Biochemist: The target is a lipid-binding hydrolase from Flavobacterium.

Target sequence: MREIYFFMKKYYYLIITAFLLISCTEDVKFNTPAFQGLKNNVFWRAQNYTAYTKTNGDLIIEGGLGVDAVSLKLPSPTPKTYILGVDNLTTASYLNRFTADTPEFATGTNKGSGQIVITEFNAEKMTISGTFRFNAPNTDDKDLENPSVTFTEGVFYKIPYTPTANF

Starting minibinder: SMEEMMREFADFLRDVINGEVEASEEQKVEARAILLDIEYFDENGVSFSEIQQQVAELFLEVINQ

Predicted structure:
Amino acid sequence: MREIYFFMKKYYYLIITAFLLISCTEDVKFNTPAFQGLKNNVFWRAQNYTAYTKTNGDLIIEGGLGVDAVSLKLPSPTPKTYILGVDNLTTASYLNRFTADTPEFATGTNKGSGQIVITEFNAEKMTISGTFRFNAPNTDDKDLENPSVTFTEGVFYKIPYTPTANF
Amino acid sequence: SMEEMMREFADFLRDVINGEVEASEEQKVEARAILLDIEYFDENGVSFSEIQQQVAELFLEVINQ
Repeated sequence: MREIYFFMKKYYYLIITAFLLISCTEDVKFNTPAFQGLKNNVFWRAQNYTAYTKTNGDLIIEGGLGVDAVSLKLPSPTPKTYILGVDNLTTASYLNRFTADTPEFATGTNKGSGQIVITEFNAEKMTISGTFRFNAPNTDDKDLENPSVTFTEGVFYKIPYTPTANF
Repeated sequence: SMEEMMREFADFLRDVINGEVEASEEQKVEARAILLDIEYFDENGVSFSEIQQQVAELFLEVINQ
């Protein structure tokens, strides 16, 4: 009883909104899927995304806007934490095609840092969700003006995937 | 007001993420996505109505599980 009272006071607007949704037109589309985060502390959201698994078990999750893209590679779709910057089996990269140079930033063995967490790999619904964060050096070590890129607060939520890598 | 509602929405989402509201890891990812939309509302092109619906659906999910 006391918990119910504090709960109702704490989330007053949410309770009212939820009640109104129950009485409203159903099948309202929610804003999913999502692939977004902070690129160098600036909001970044993909408008195109794809995910697929290869026959060797590798998982690829990509999101982008026409001029740039984030690519996540994992050795397995198993829900767990994958560490970046320690091998080439788990990597994160960012490609910017704004100029003909097309600068690319990538983690790898002794390059960059971070993690990718898969929280759900749903073969029945054909979706994948999780979080990411990384710092990745420029693959062109001569580009001293753009030495690295950092993504924080990254999420990918209910990204549709295609298991088309059955070879 | 919309500001008061957005503040309550963000507080709820943080409570989900921090484990003060019991939720699955998948629900916490959804909460992080919506929270980013709230925190960057001026920059993201998502309407208040969309945020309101997303938060309310998550709220209904966590109280019904």

Every structure and outcome here is computed, and none is measured.

What does the first round show for p.Asp37Gln, in the binder's second helix?

Structural biologist: The predicted effect is negative. Asp37 forms a hydrogen bond with target Gln36 and a salt bridge with target Arg45. Glutamine keeps the hydrogen bond and reaches target Phe43, but has no charge to offer the arginine. Binder Glu50 pairs with Arg45 instead, while several other contacts drop away, so the original charge pair probably helps seat this region.

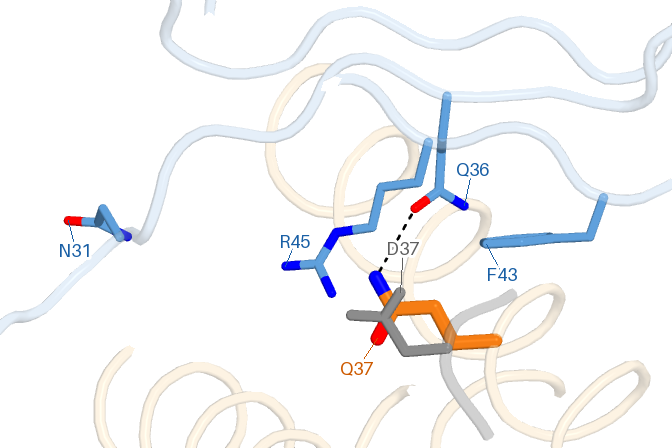
The p.Asp37Gln swap, with the old side chain gray, the new one orange, and target residues including Gln36, Phe43 and Arg45 blue. The close-ups each come from a single predicted structure, whose polar contacts are dashed; the text counts only contacts that most of the models share.

Biochemist: And p.Leu36Ile, next door?

Structural biologist: It is strongly disfavored by the calculation. Leu36 nestles against target Gln36, Gly37, Phe43 and Glu153, whereas the isoleucine variant cannot be placed reliably. The side chains are equal in size, but isoleucine branches nearer the backbone, which may spoil the fit.

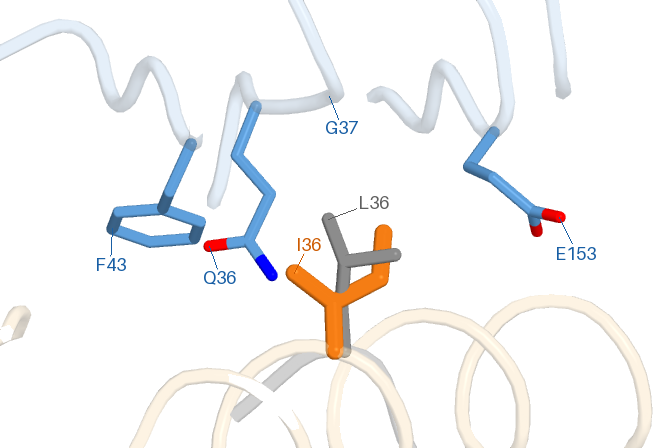
The p.Leu36Ile swap beside target Gln36, Gly37, Phe43 and Glu153.

Biochemist: How does p.Ala56Ile fare in the third helix?

Structural biologist: The modelled interface deteriorates. Alanine touches target Thr17 and Leu21, and isoleucine adds Leu14 and Ala18. However, binder Gln52 loses its hydrogen bond to target Thr17, and binder Leu36 parts from target Glu153. The added bulk may disturb its surroundings more than the extra packing is worth.

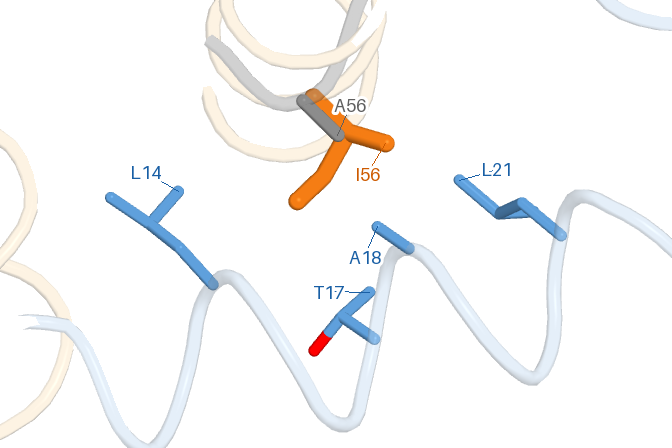
The p.Ala56Ile swap with target Leu14, Thr17, Ala18 and Leu21.

Biochemist: What about p.Glu25Tyr, early in the second helix?

Structural biologist: That is predicted to be highly deleterious. Glu25 rests against target Thr119, and with tyrosine no dependable binding arrangement emerges. A flexible acid becomes a bulky ring, but that modest contact doesn't explain so large an effect.

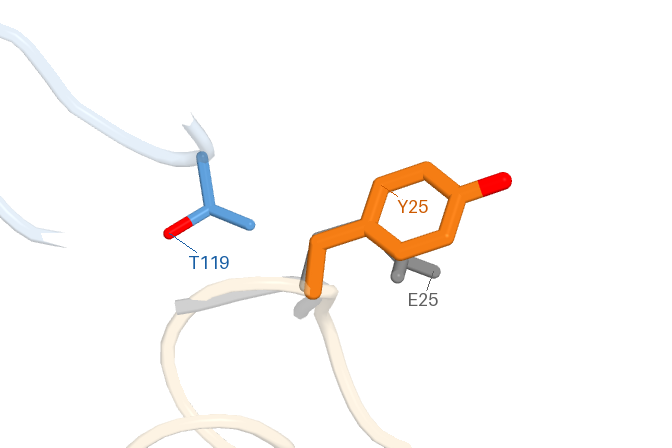
The p.Glu25Tyr swap next to target Thr119.

Biochemist: And p.Glu26Pro, one residue along?

Structural biologist: It is far inferior by the score. Glu26 hydrogen-bonds to target Thr119 and Ser129 and lies against Glu120 and Tyr157. With proline, the binder's placement becomes uncertain. Proline restricts the backbone and lacks an amide hydrogen, so altered helix geometry is a plausible cause.

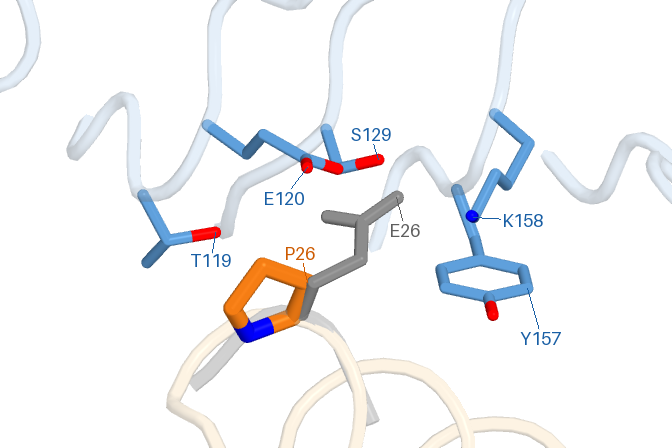
The p.Glu26Pro swap among target Thr119, Glu120, Ser129 and Tyr157.

Biochemist: What happens with p.Ile63Gln, near the binder's C-terminus?

Structural biologist: It is predicted to be neutral, so the starting design remains the baseline. Either side chain meets target Phe7, although binder Leu36 loses touch with target Glu153 in the variant. This position apparently doesn't require a strictly hydrophobic residue.

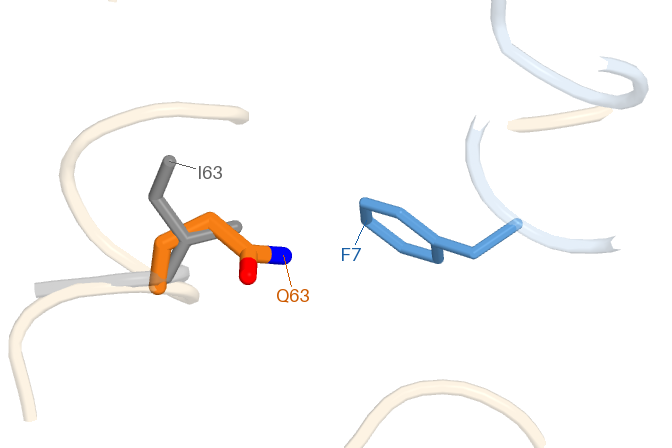
The p.Ile63Gln swap beside target Phe7.

Biochemist: How about p.Asn44Ser, in the loop after the second helix?

Structural biologist: The modelled interface improves greatly, and this becomes the baseline. Like asparagine, serine sits against target Phe43 and makes a backbone hydrogen bond to target Arg45. The addition is next door, where binder Glu43 now also meets target Phe43. A smaller side chain may let the loop settle around that ring, though the contacts change little for such a gain.

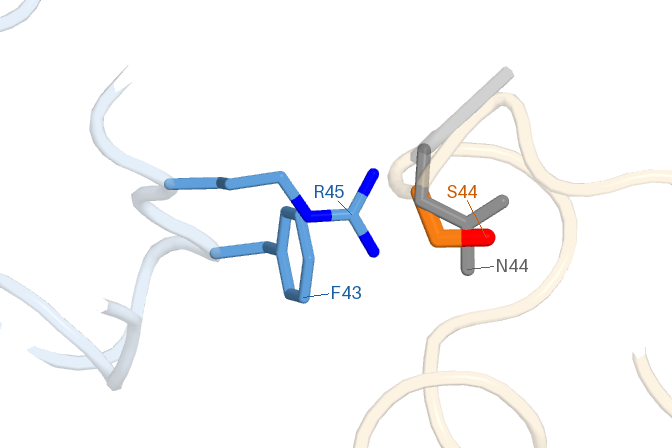
The p.Asn44Ser swap with target Phe43 and Arg45.

Biochemist: What does p.Gln53Trp do in the third helix?

Structural biologist: The predicted effect is negligible, and the swap is not kept. In the baseline, Gln53 touches target Val28; tryptophan instead spreads over Leu20, Leu21 and Phe30. Binder Leu60 gains target Leu21, while binder Gln54 loses target Asn31. Reaching more hydrophobic residues brings no net advantage here.

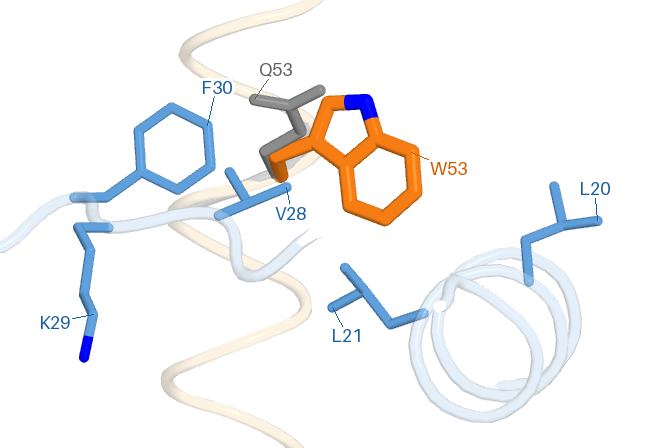
The p.Gln53Trp swap amid target Leu20, Leu21, Val28 and Phe30.

Biochemist: And the round with p.Glu43Arg, back in the loop?

Structural biologist: This charge reversal is disfavored by the calculation. Binder Glu43 leans on target Phe43, which arginine only grazes. Binder Gln54 and Ala56 also lose target Asn31 and Leu21, respectively. Looser loop packing may be responsible, and a positive charge might be unwelcome near target Arg45.

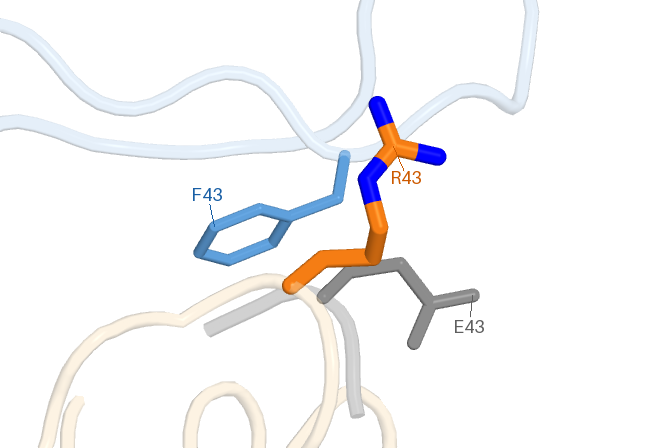
The binder's p.Glu43Arg swap beside target Phe43.

Biochemist: What comes of p.Glu4Tyr, in the first helix?

Structural biologist: It is about level with the baseline by the score. Glutamate both hydrogen-bonds to target Tyr13 and lies against it, while tyrosine keeps only the packing. Either the bond contributes little or aromatic contact makes up for it.

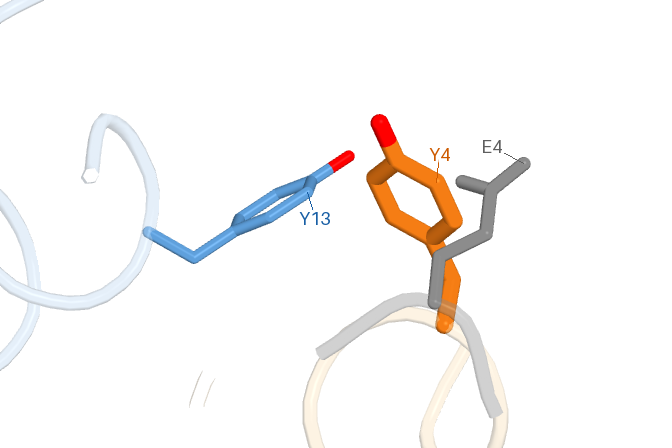
The p.Glu4Tyr swap next to target Tyr13.

Biochemist: And p.Glu57Tyr, in the third helix?

Structural biologist: The modelled interface neither improves nor deteriorates appreciably. Glu57 merely brushes target Leu21 and Val28, and tyrosine just skims Val28. The ring seems to find no surface to settle on.

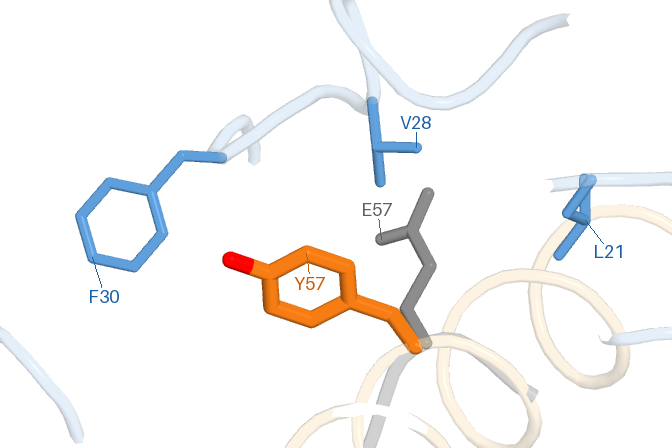
The p.Glu57Tyr swap with target Leu21, Val28 and Phe30.

Biochemist: How does p.Phe59Arg turn out, in the same helix?

Structural biologist: It is predicted to be neutral and is not carried forward. Phe59 sits among target Phe7, Tyr11, Leu14 and Ile15, a hydrophobic patch suited to its ring, whereas arginine finds no lasting partner. The binder also shifts, and its Glu4 and Met5 lose target Tyr13. The contacts don't explain why these losses go unpenalized.

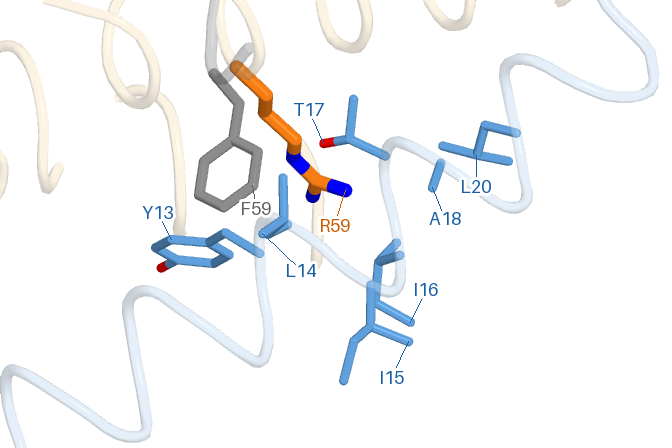
The p.Phe59Arg swap with target residues including Tyr13, Leu14, Ile15 and Ala18.

Biochemist: What about p.Ser44Met, in the loop?

Structural biologist: The predicted effect is strongly negative. Serine contacts target Phe43 and bonds through the backbone to Arg45, but methionine leaves the binder without a trustworthy docking position. Together with serine's advantage over asparagine, this suggests that the loop has little room for a longer side chain.

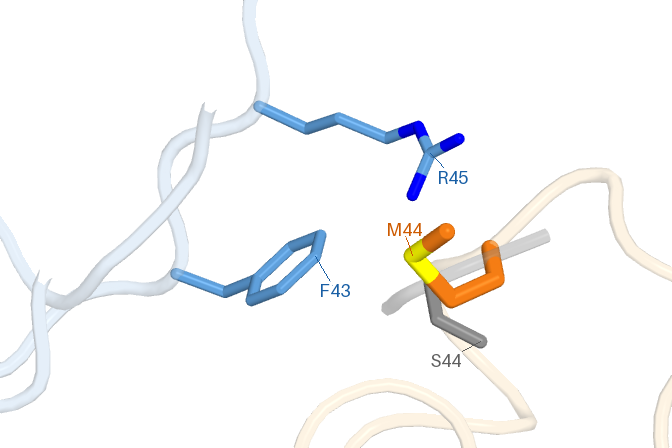
The p.Ser44Met swap beside target Phe43 and Arg45.

Biochemist: And p.Glu26Leu, in the second helix?

Structural biologist: This one is predicted to be beneficial, and it joins Ser44 in the baseline. Leucine gives up the hydrogen bonds to target Thr119 and Ser129 but stays against Glu120 and Tyr157. Binder Glu8, Glu25 and Ala56 lose some packing too. Removing a negative charge beside target Glu120 probably outweighs those losses, and leucine, unlike proline, does so with a backbone well suited to a helix.

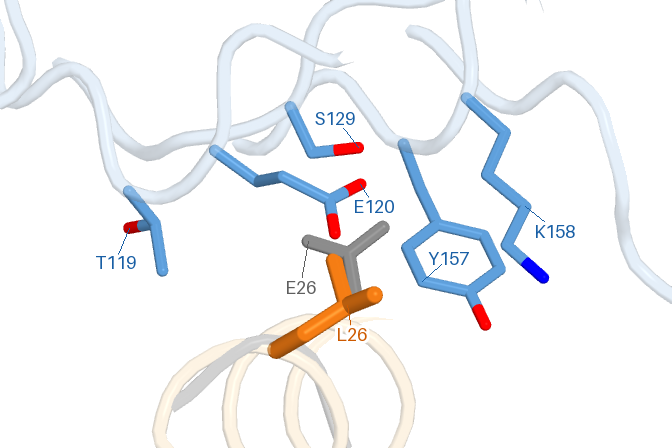
The p.Glu26Leu swap among target Thr119, Glu120, Ser129 and Tyr157.

Biochemist: What does p.Gln54Met bring to the third helix?

Structural biologist: It is neither favored nor disfavored by the calculation. Glutamine touches target Phe30 and Asn31, while the nonpolar methionine retains only Phe30. Binder Phe59 picks up target Ala18, so small gains and losses may cancel.

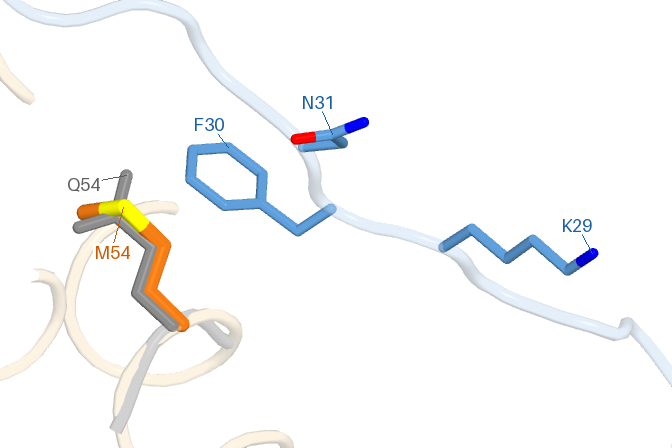
The p.Gln54Met swap with target Lys29, Phe30 and Asn31.

Biochemist: How does the round with p.Gly45Asp go, in the loop?

Structural biologist: Its predicted effect is neutral. Neither residue holds a consistent contact with the target, so the new acid establishes no salt bridge with target Arg45. Binder Glu8 and Phe59 gain packing with target Tyr12 and Ala18, respectively, without evident benefit.

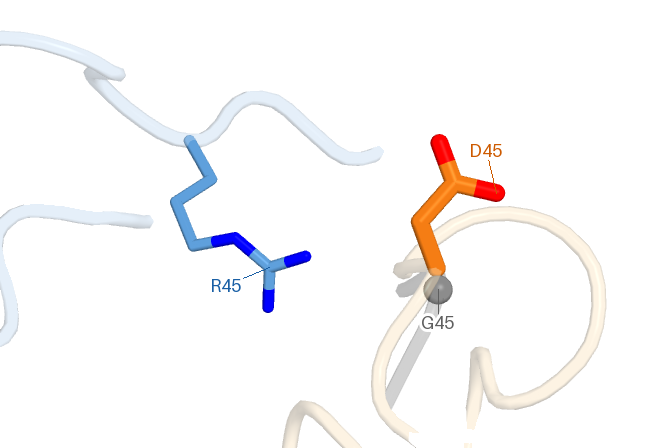
The binder's p.Gly45Asp swap shown with target Arg45.

Biochemist: And p.Glu57Asp, in the third helix?

Structural biologist: By the score, it roughly ties with the baseline. Glu57 has no persistent target partner at this stage, and the shorter aspartate only grazes target Leu21, while binder Glu8 regains packing with target Tyr12. As with tyrosine, the position appears too peripheral to matter much.

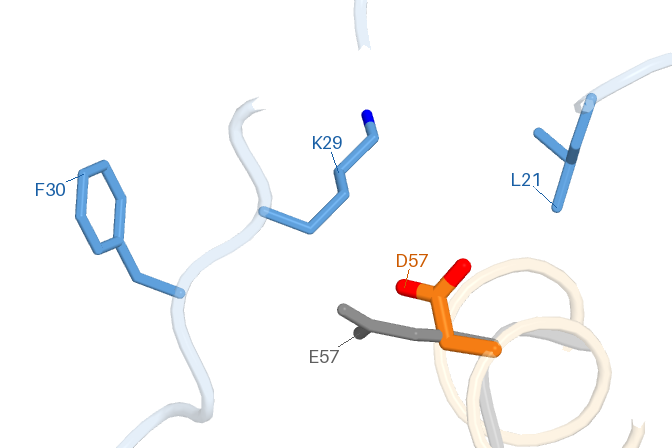
The p.Glu57Asp swap with target Leu21, Lys29 and Phe30.

Biochemist: What happens with p.Asp37Ile, in the second helix?

Structural biologist: The modelled interface deteriorates sharply, and no convincing bound arrangement remains. Isoleucine can supply neither aspartate's hydrogen bond to target Gln36 nor its salt bridge with Arg45. Glutamine keeps the hydrogen bond and suffers less, which suggests that both interactions count.

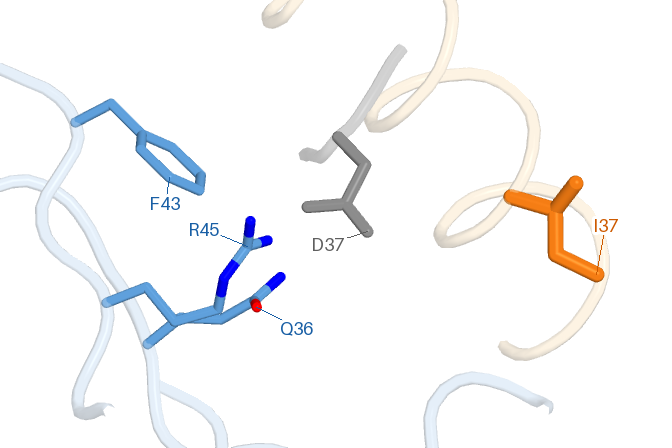
The p.Asp37Ile variant laid onto the earlier design's pose, with target Gln36, Phe43 and Arg45.

Biochemist: Which design comes out best overall?

Structural biologist: The one carrying p.Asn44Ser and p.Glu26Leu. It is far superior to the start by the score, and its interface is predicted with confidence.

Final sequence: SMEEMMREFADFLRDVINGEVEASELQKVEARAILLDIEYFDESGVSFSEIQQQVAELFLEVINQ

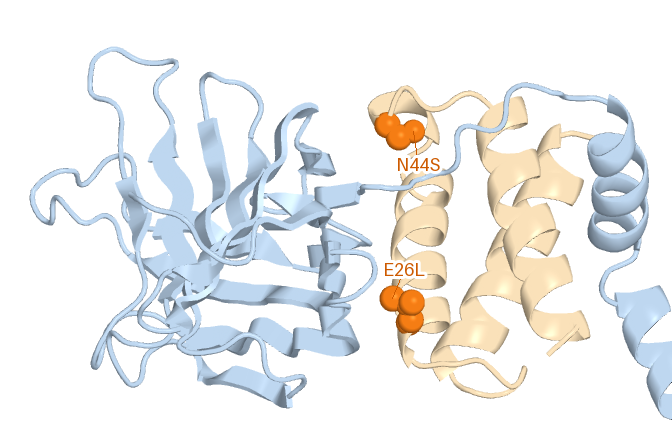
The whole final complex, with the target pale blue, the binder pale orange, and the changed side chains Leu26 and Ser44 as orange spheres.

Biochemist: So what does this target want from a binder?

Structural biologist: The predictions are most demanding in the binder's second helix and the following loop, which face the target's strands. They favor leucine at 36, against target Gly37 and Phe43, and aspartate at 37, paired with target Gln36 and Arg45. They also favor a small serine at 44, glutamate over arginine at 43, and an uncharged, helix-friendly leucine at 26, beside target Glu120.

The first and third helices lie along the target's helix and are more tolerant where tested. Swaps at binder positions 4, 53, 54, 57, 59 and 63 are predicted to be neutral, although alanine is preferred to isoleucine at 56. Binder Glu8, Phe12 and Asp15 also contact that helix in the model, but their importance is untested.

The calculations argue against tyrosine at 25, proline at 26, isoleucine at 36, losing the acid at 37, and extra bulk at 44 or 56. Overall, they favor matching shape and charge over simply adding contacts.